# Substitutions in a nanobody against ferrous iron transport protein A

The site on this bacterial protein, ferrous iron transport protein A, poses a problem of mixed chemistry. It is mostly loop, with arginines and acidic residues lying among prolines and other nonpolar side chains. A binder has to cover the nonpolar surface without stranding a charge.

Target sequence: MSRYRYFPLISAPPERKLRIVEVLGGHGLRKRLFDLGFHKGDEIILDARGLLRGPILVRSVSSDTVVAIGRGIAQKIMVEIISDEE

Starting nanobody (VHH): QVQLVESGGGLVQAGGSLRLSCAASRSMLDILYVGWYRQAPGKQRELVADILDDGRTFYADSVKGRFTIARDNAKNTAYLQMNSLKPEDTAVYYCNAYDRRSNDGNLWGQGTQVTVSS

Computed backbone of the complex, before any changes:
Amino acid sequence: MSRYRYFPLISAPPERKLRIVEVLGGHGLRKRLFDLGFHKGDEIILDARGLLRGPILVRSVSSDTVVAIGRGIAQKIMVEIISDEE
Amino acid sequence: QVQLVESGGGLVQAGGSLRLSCAASRSMLDILYVGWYRQAPGKQRELVADILDDGRTFYADSVKGRFTIARDNAKNTAYLQMNSLKPEDTAVYYCNAYDRRSNDGNLWGQGTQVTVSS
């Protein structure tokens, strides 16, 4: 169990700026996310509207693109919370 | 499963103060962050403030300087001190937390109503 400040995207606080720190899946998953504009280091926001069952909504801060991501995939995207002071 | 229970809401005149509490049913030592969200009728739930386990805080621009978030790990409780309340602060306030020990991790309370009259 990790003690670092990062955690799966599916558990992230909504409407809070996050940074992608790692994608745990294989090459195919990483390529799909890369093609959608989501890679390690990107800043994203989890949209509060997608908190129910079903896919979660993720907004890229840099491109303003919103993508629906399946919950299984969201468990493999590790994020950290970006503080106001950072 | 860990449960979160909010309290401290109510009716208050503009300019007044309230303190919300979010009590956790399990130790806060494993809680990475605690946050307060609010939702007014017909509006999207919005982040108000949060606090990480290392003490770093975040505040929405609309509440900076008026609201203060704190956590008391010994009492398994997080607090939102709300000063200089305005009618636009009227909403249901929800506590949110992430428990590092849980597979789900993400926890929500049932909400507490805050109503600010002009």

The structures and binding changes came from a computational model assessing predicted interfaces, and none was measured. Numbering is sequential along each chain and follows no antibody scheme. Each step was made on the baseline, the best design up to that point. Residues belong to the binder unless marked as the target's.

## Step 1: L52→R + D54→N + F58→I + G105→L

In CDR2, L52 grazed target I81, D54 formed a salt bridge with target R5, and F58 lay against target R16 and D84. G105 in CDR3 had no lasting contact. The combination was predicted to be strongly detrimental and was dropped. The variant could not be placed reliably on the target. Removing an acid and adding a base near target arginines may have hurt, but no substitution was isolated.

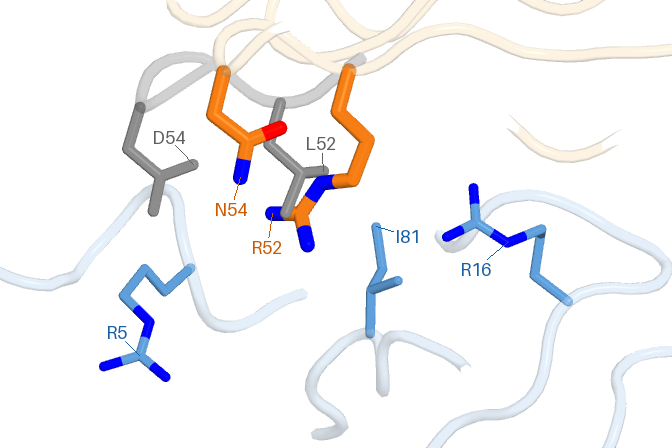
L52→R and D54→N are shown with target R5, R16 and I81, with old side chains in gray, new ones in orange and target residues in blue. Here and below, any dashes link polar atoms that lie close in one sampled model; the text goes by what most predictions agree on, which may be fewer bonds.

## Step 2: F58→H

The ring of F58 rested against target R16 and D84. The complex bearing histidine was predicted to be tighter, and it became the baseline. H58 kept both contacts and added a hydrogen bond to target D84, so a polar ring probably suited these charged neighbours better. The gain came although Y33 and D104 lost hydrogen bonds to target S11, and D50 lost its close packing with target R16.

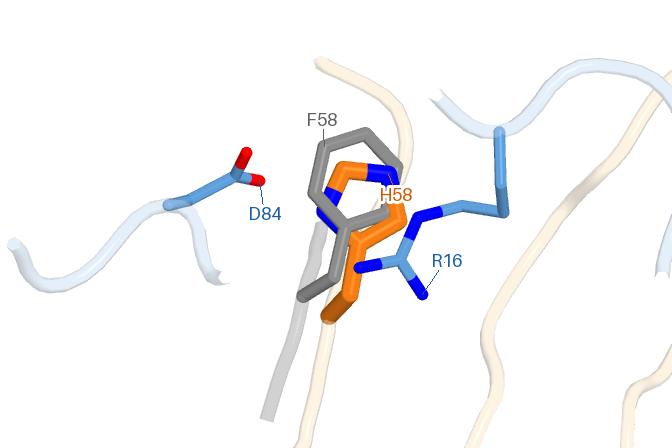
F58→H is shown with target R16 and D84.

## Step 3: N106→E

N106 in CDR3 touched target S11 and hydrogen-bonded to its backbone. In the model, the glutamate variant greatly underperformed the baseline and was discarded. No dependable complex emerged. A carboxylate may have been costly to bury against this uncharged stretch.

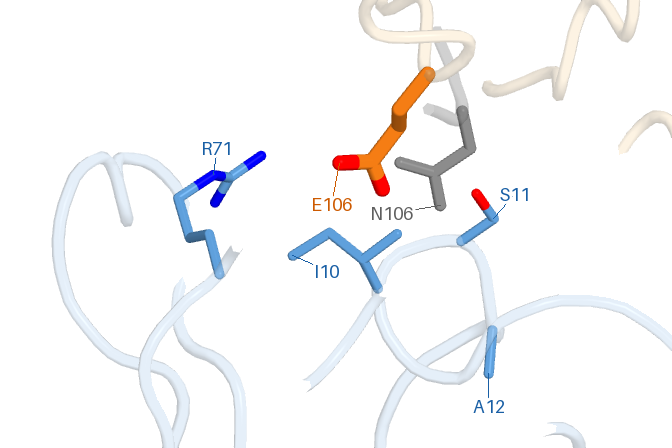
N106→E is shown with target I10, S11, A12 and R71.

## Step 4: R56→W

R56 in CDR2 sat near target R5, pairing like charges. Under this substitution, predicted affinity moved downward, so arginine stayed. W56 lay against target R3, I81 and S83, and K64 gained a salt bridge with target E85, but H58 lost its hydrogen bond to target D84. The bulky ring may have disturbed that bond at a cost exceeding its own gains.

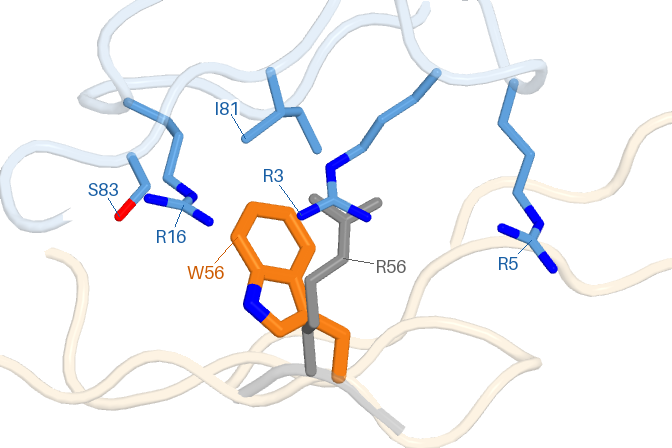
R56→W is shown with target R3, R5, R16, I81 and S83.

## Step 5: D50→E

D50 in CDR2 formed a salt bridge with target R16. The variant's predicted affinity decreased sharply, and the baseline stood. The model found no convincing arrangement for the complex. Since the charge was preserved, the extra methylene probably put the carboxylate in the wrong place.

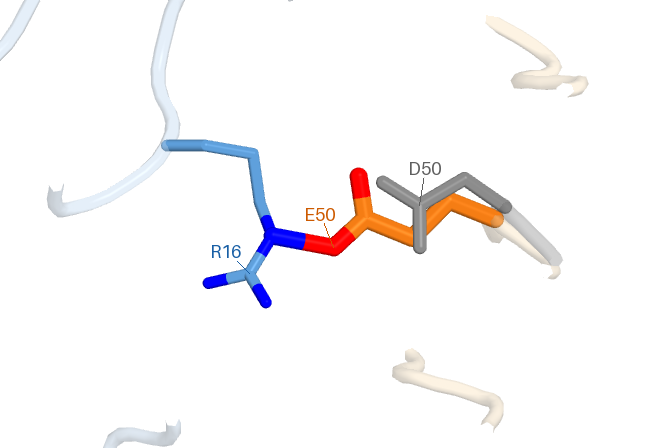
D50→E is shown with target R16.

## Step 6: R100→V

R100 in CDR3 touched target R3 and brought its positive charge close to target R3 and R5. For predicted binding, the substitution was roughly neutral, and it was not adopted. V100 made no persistent contact. Relief from repulsion and loss of packing may have cancelled.

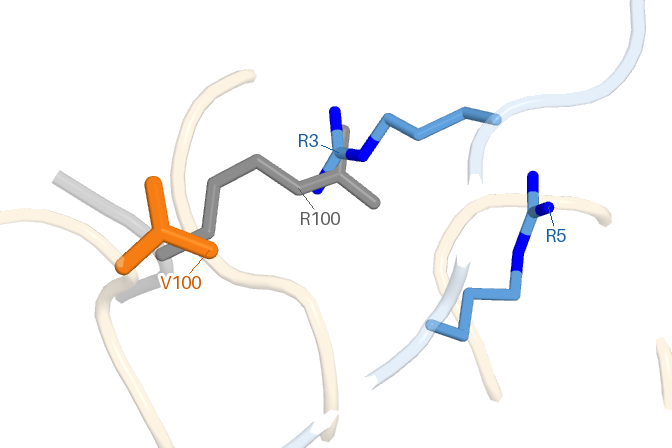
R100→V is shown with target R3 and R5.

## Step 7: T57→I + N96→H + R100→G + G105→I

T57 in CDR2 stayed clear of the target. In CDR3, N96 brushed target P13 and P14, R100 leaned on target R3, and G105 grazed target S11. The modelled complex was likely looser than the baseline's, and the set was dropped. I57 and G100 had no regular contacts, H96 skimmed target S11 and P13, and I105 skimmed target S11. These small changes did not single out a cause.

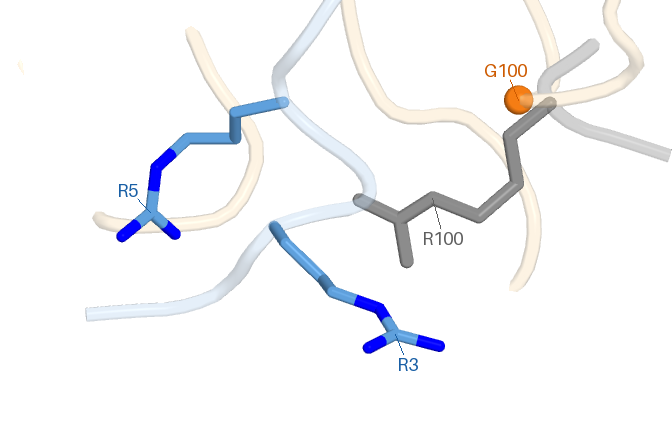
R100→G is shown with target R3 and R5.

## Step 8: L32→I + Y33→L + D99→Y + N106→R

In CDR1, L32 lay against target R5 and F7, while Y33 covered target F7, P13 and I81. D99 had no lasting contact, and N106 hydrogen-bonded to the backbone of target S11. This binder was predicted to underperform the baseline badly and was set aside. Its position on the target was uncertain. Altering several contacting residues at once may have been too disruptive, though blame could not be divided.

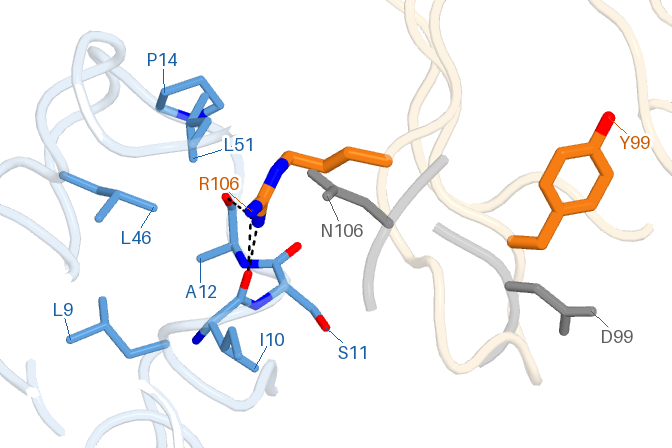
N106→R and D99→Y are shown with target L9, I10, S11, A12, P14, L46 and L51.

## Step 9: D50→W

The baseline still paired D50 with target R16. With tryptophan there, computed affinity moved steeply downward, and aspartate was retained. No reliable binding mode was found. The indole removed the countercharge and probably crowded a space suited to a short acid.

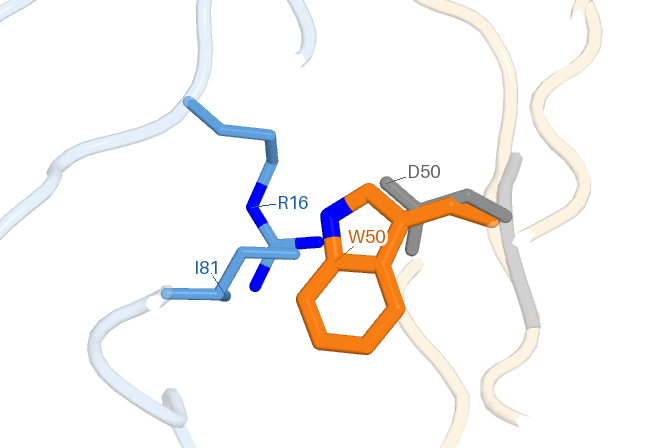
D50→W is shown with target R16 and I81, with the variant laid onto the earlier design's pose.

## Step 10: Y33→L

Y33 spanned a nonpolar patch formed by target F7, P13 and I81. The variant's predicted affinity decreased, and it was not kept. L33 reached target P13 and I81 but not F7, and the binder shifted. D50 settled against target R16, while L32, D53 and D54 lost interactions with target R5, including the D53 salt bridge. The broad aromatic ring probably helped set the binder's orientation.

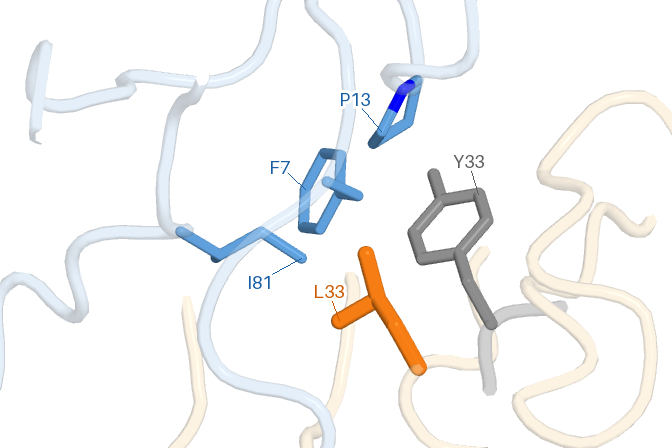
Y33→L is shown with target F7, P13 and I81.

## Step 11: G105→F

G105 only grazed target S11. Phenylalanine was computed to be detrimental to binding, so the baseline was unchanged. F105 lay against target I10 and S11, and D50 gained packing with target R16, but L32 lost contact with target R5. Added bulk here may have nudged the rest of the interface out of place.

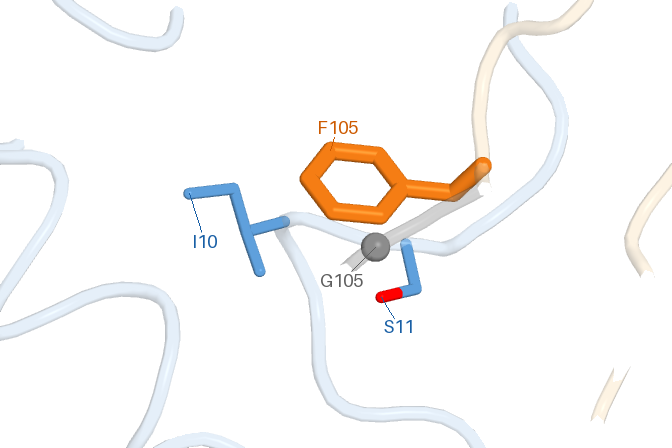
G105→F is shown with target I10 and S11.

## Step 12: Y33→M

The tyrosine ring again started against target F7, P13 and I81. The methionine complex was predicted to be far looser, and the substitution was rejected. The model could not settle on a placement. As with leucine, nonpolar character alone seemed insufficient, and a flexible chain was probably a poor stand-in for a flat ring.

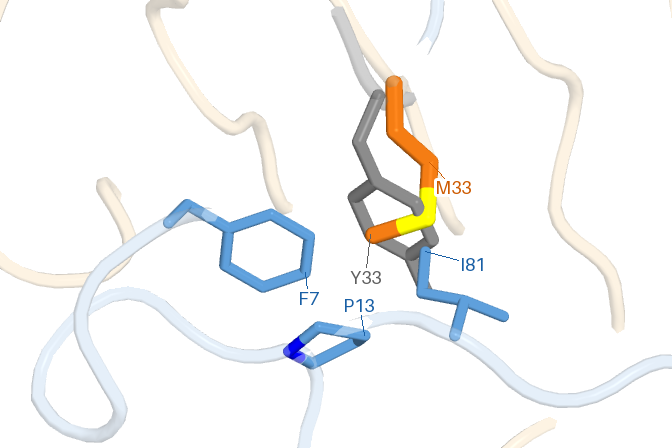
Y33→M is shown with target F7, P13 and I81.

## Step 13: G105→D

G105 offered just its light touch on target S11. The aspartate variant outperformed the baseline in the prediction and replaced it. D105 formed a salt bridge with target R71. Elsewhere, D30 paired with target R3 and framework W108 met target L51. A short acid could apparently exploit a nearby charge that phenylalanine could not.

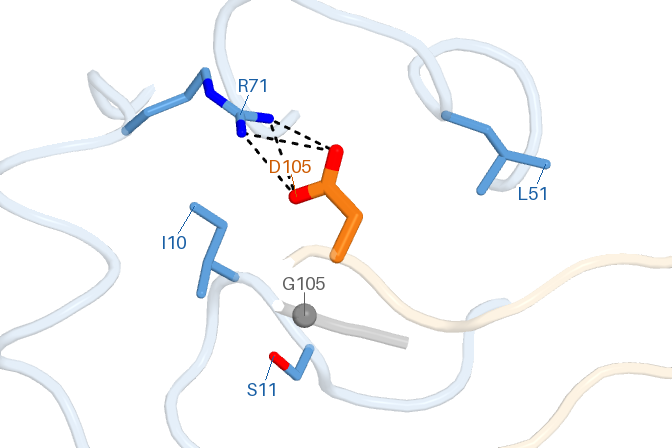
G105→D is shown with target I10, S11, L51 and R71.

## Step 14: L29→S + R101→D + D105→G + N106→M

L29 in CDR1 and R101 in CDR3 had no sustained contacts. D105 paired with target R71, and N106 now only brushed target I10 and S11. Under these substitutions, predicted affinity moved upward, and the whole set entered the baseline.

S29 and D101 remained away from the target, and the restored G105 gave up the salt bridge. M106 lay against target S11 and P13. Its uncharged, flexible chain may have suited that surface, and R101→D may have eased repulsion from the arginine-rich site. Neither was tested alone.

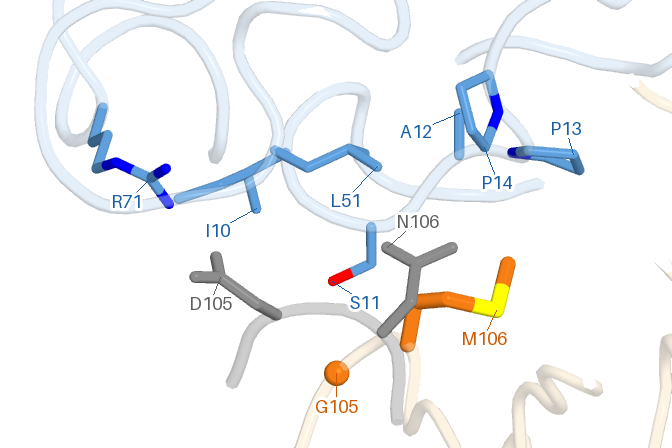
N106→M and D105→G are shown with target I10, S11, A12, P13, P14, L51 and R71.

## Step 15: I31→F + L32→I + Y33→L + M106→S

I31 in CDR1 had no regular contact, L32 touched target R5 and F7, Y33 covered target F7, P13 and I81, and M106 met target S11 and P13. The variant's predicted affinity decreased greatly, and the baseline was kept.

F31 stayed clear of the target and I32 kept leucine's partners, but L33 missed target F7 and S106 lost contact. Y98 exchanged target P8 for A12 and P13. R100 moved away from target R5, and D30 lost its salt bridge with target R3. Y33→L had already lowered predicted binding alone and probably contributed, perhaps compounded by the shorter side chain at 106.

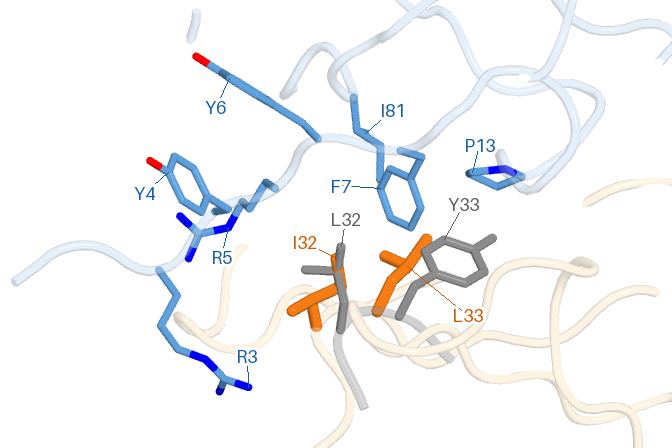
L32→I and Y33→L are shown with target R3, Y4, R5, Y6, F7, P13 and I81.

## Step 16: D50→A

D50 had kept its salt bridge with target R16. Alanine was predicted to be strongly detrimental and was not carried forward. No trustworthy complex was obtained. Together with the glutamate and tryptophan results, this suggested that the position needed both a negative charge and the right length.

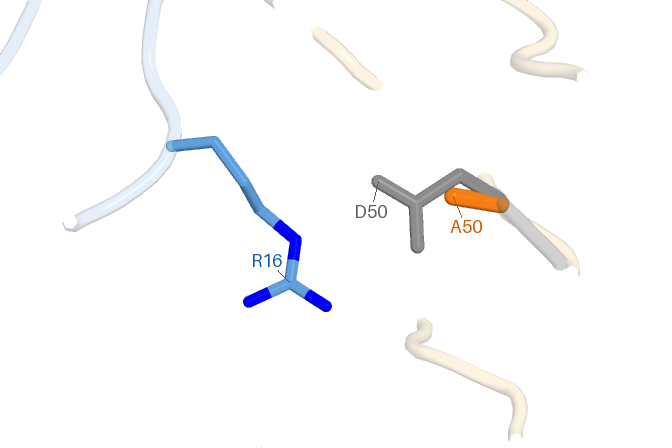
D50→A is shown with target R16, with the variant laid onto the earlier design's pose.

## The resulting design and what the target wants

The best design came from step 14 and differed from the start by L29→S + F58→H + R101→D + N106→M. It was predicted to bind far better than the starting nanobody, with a confidently modelled interface.

Final sequence: QVQLVESGGGLVQAGGSLRLSCAASRSMSDILYVGWYRQAPGKQRELVADILDDGRTHYADSVKGRFTIARDNAKNTAYLQMNSLKPEDTAVYYCNAYDRDSNDGMLWGQGTQVTVSS

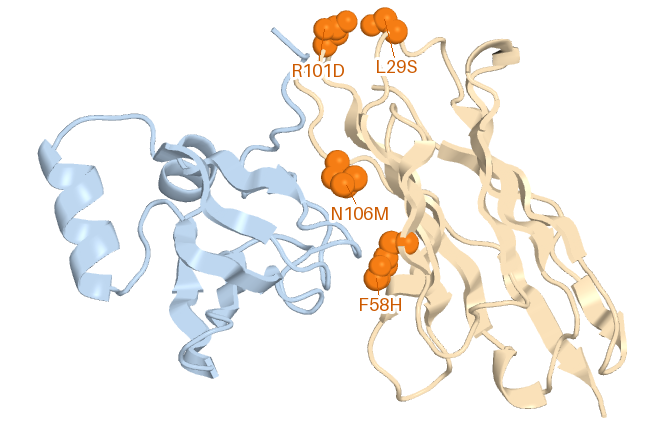
The whole final complex is shown with the target in pale blue, the binder in pale orange and side chains that differ from the start as orange spheres.

The predictions favored short acids facing the target's arginines. The clearest case was D50 against target R16, where every replacement tried was very costly. D53 and D54 paired with target R5, and D30 with target R3, although these were not tested individually. D105 opposite target R71 was helpful but dispensable. At position 58, the model preferred histidine, a ring able to hydrogen-bond to target D84.

On the nonpolar surface, the predictions favored the aromatic Y33 over target F7, P13 and I81. L32, Y98 and framework Y37 and W108 extended that coverage, and M106 against target S11 and P13 belonged to the best combination.

The predictions argued against resizing or neutralizing D50, aliphatic replacements for Y33, glutamate at 106, and bulky rings at 56 or 105. Those rings added contacts yet lowered predicted affinity, and removing a like-charge pair at 56 or 100 brought no net gain.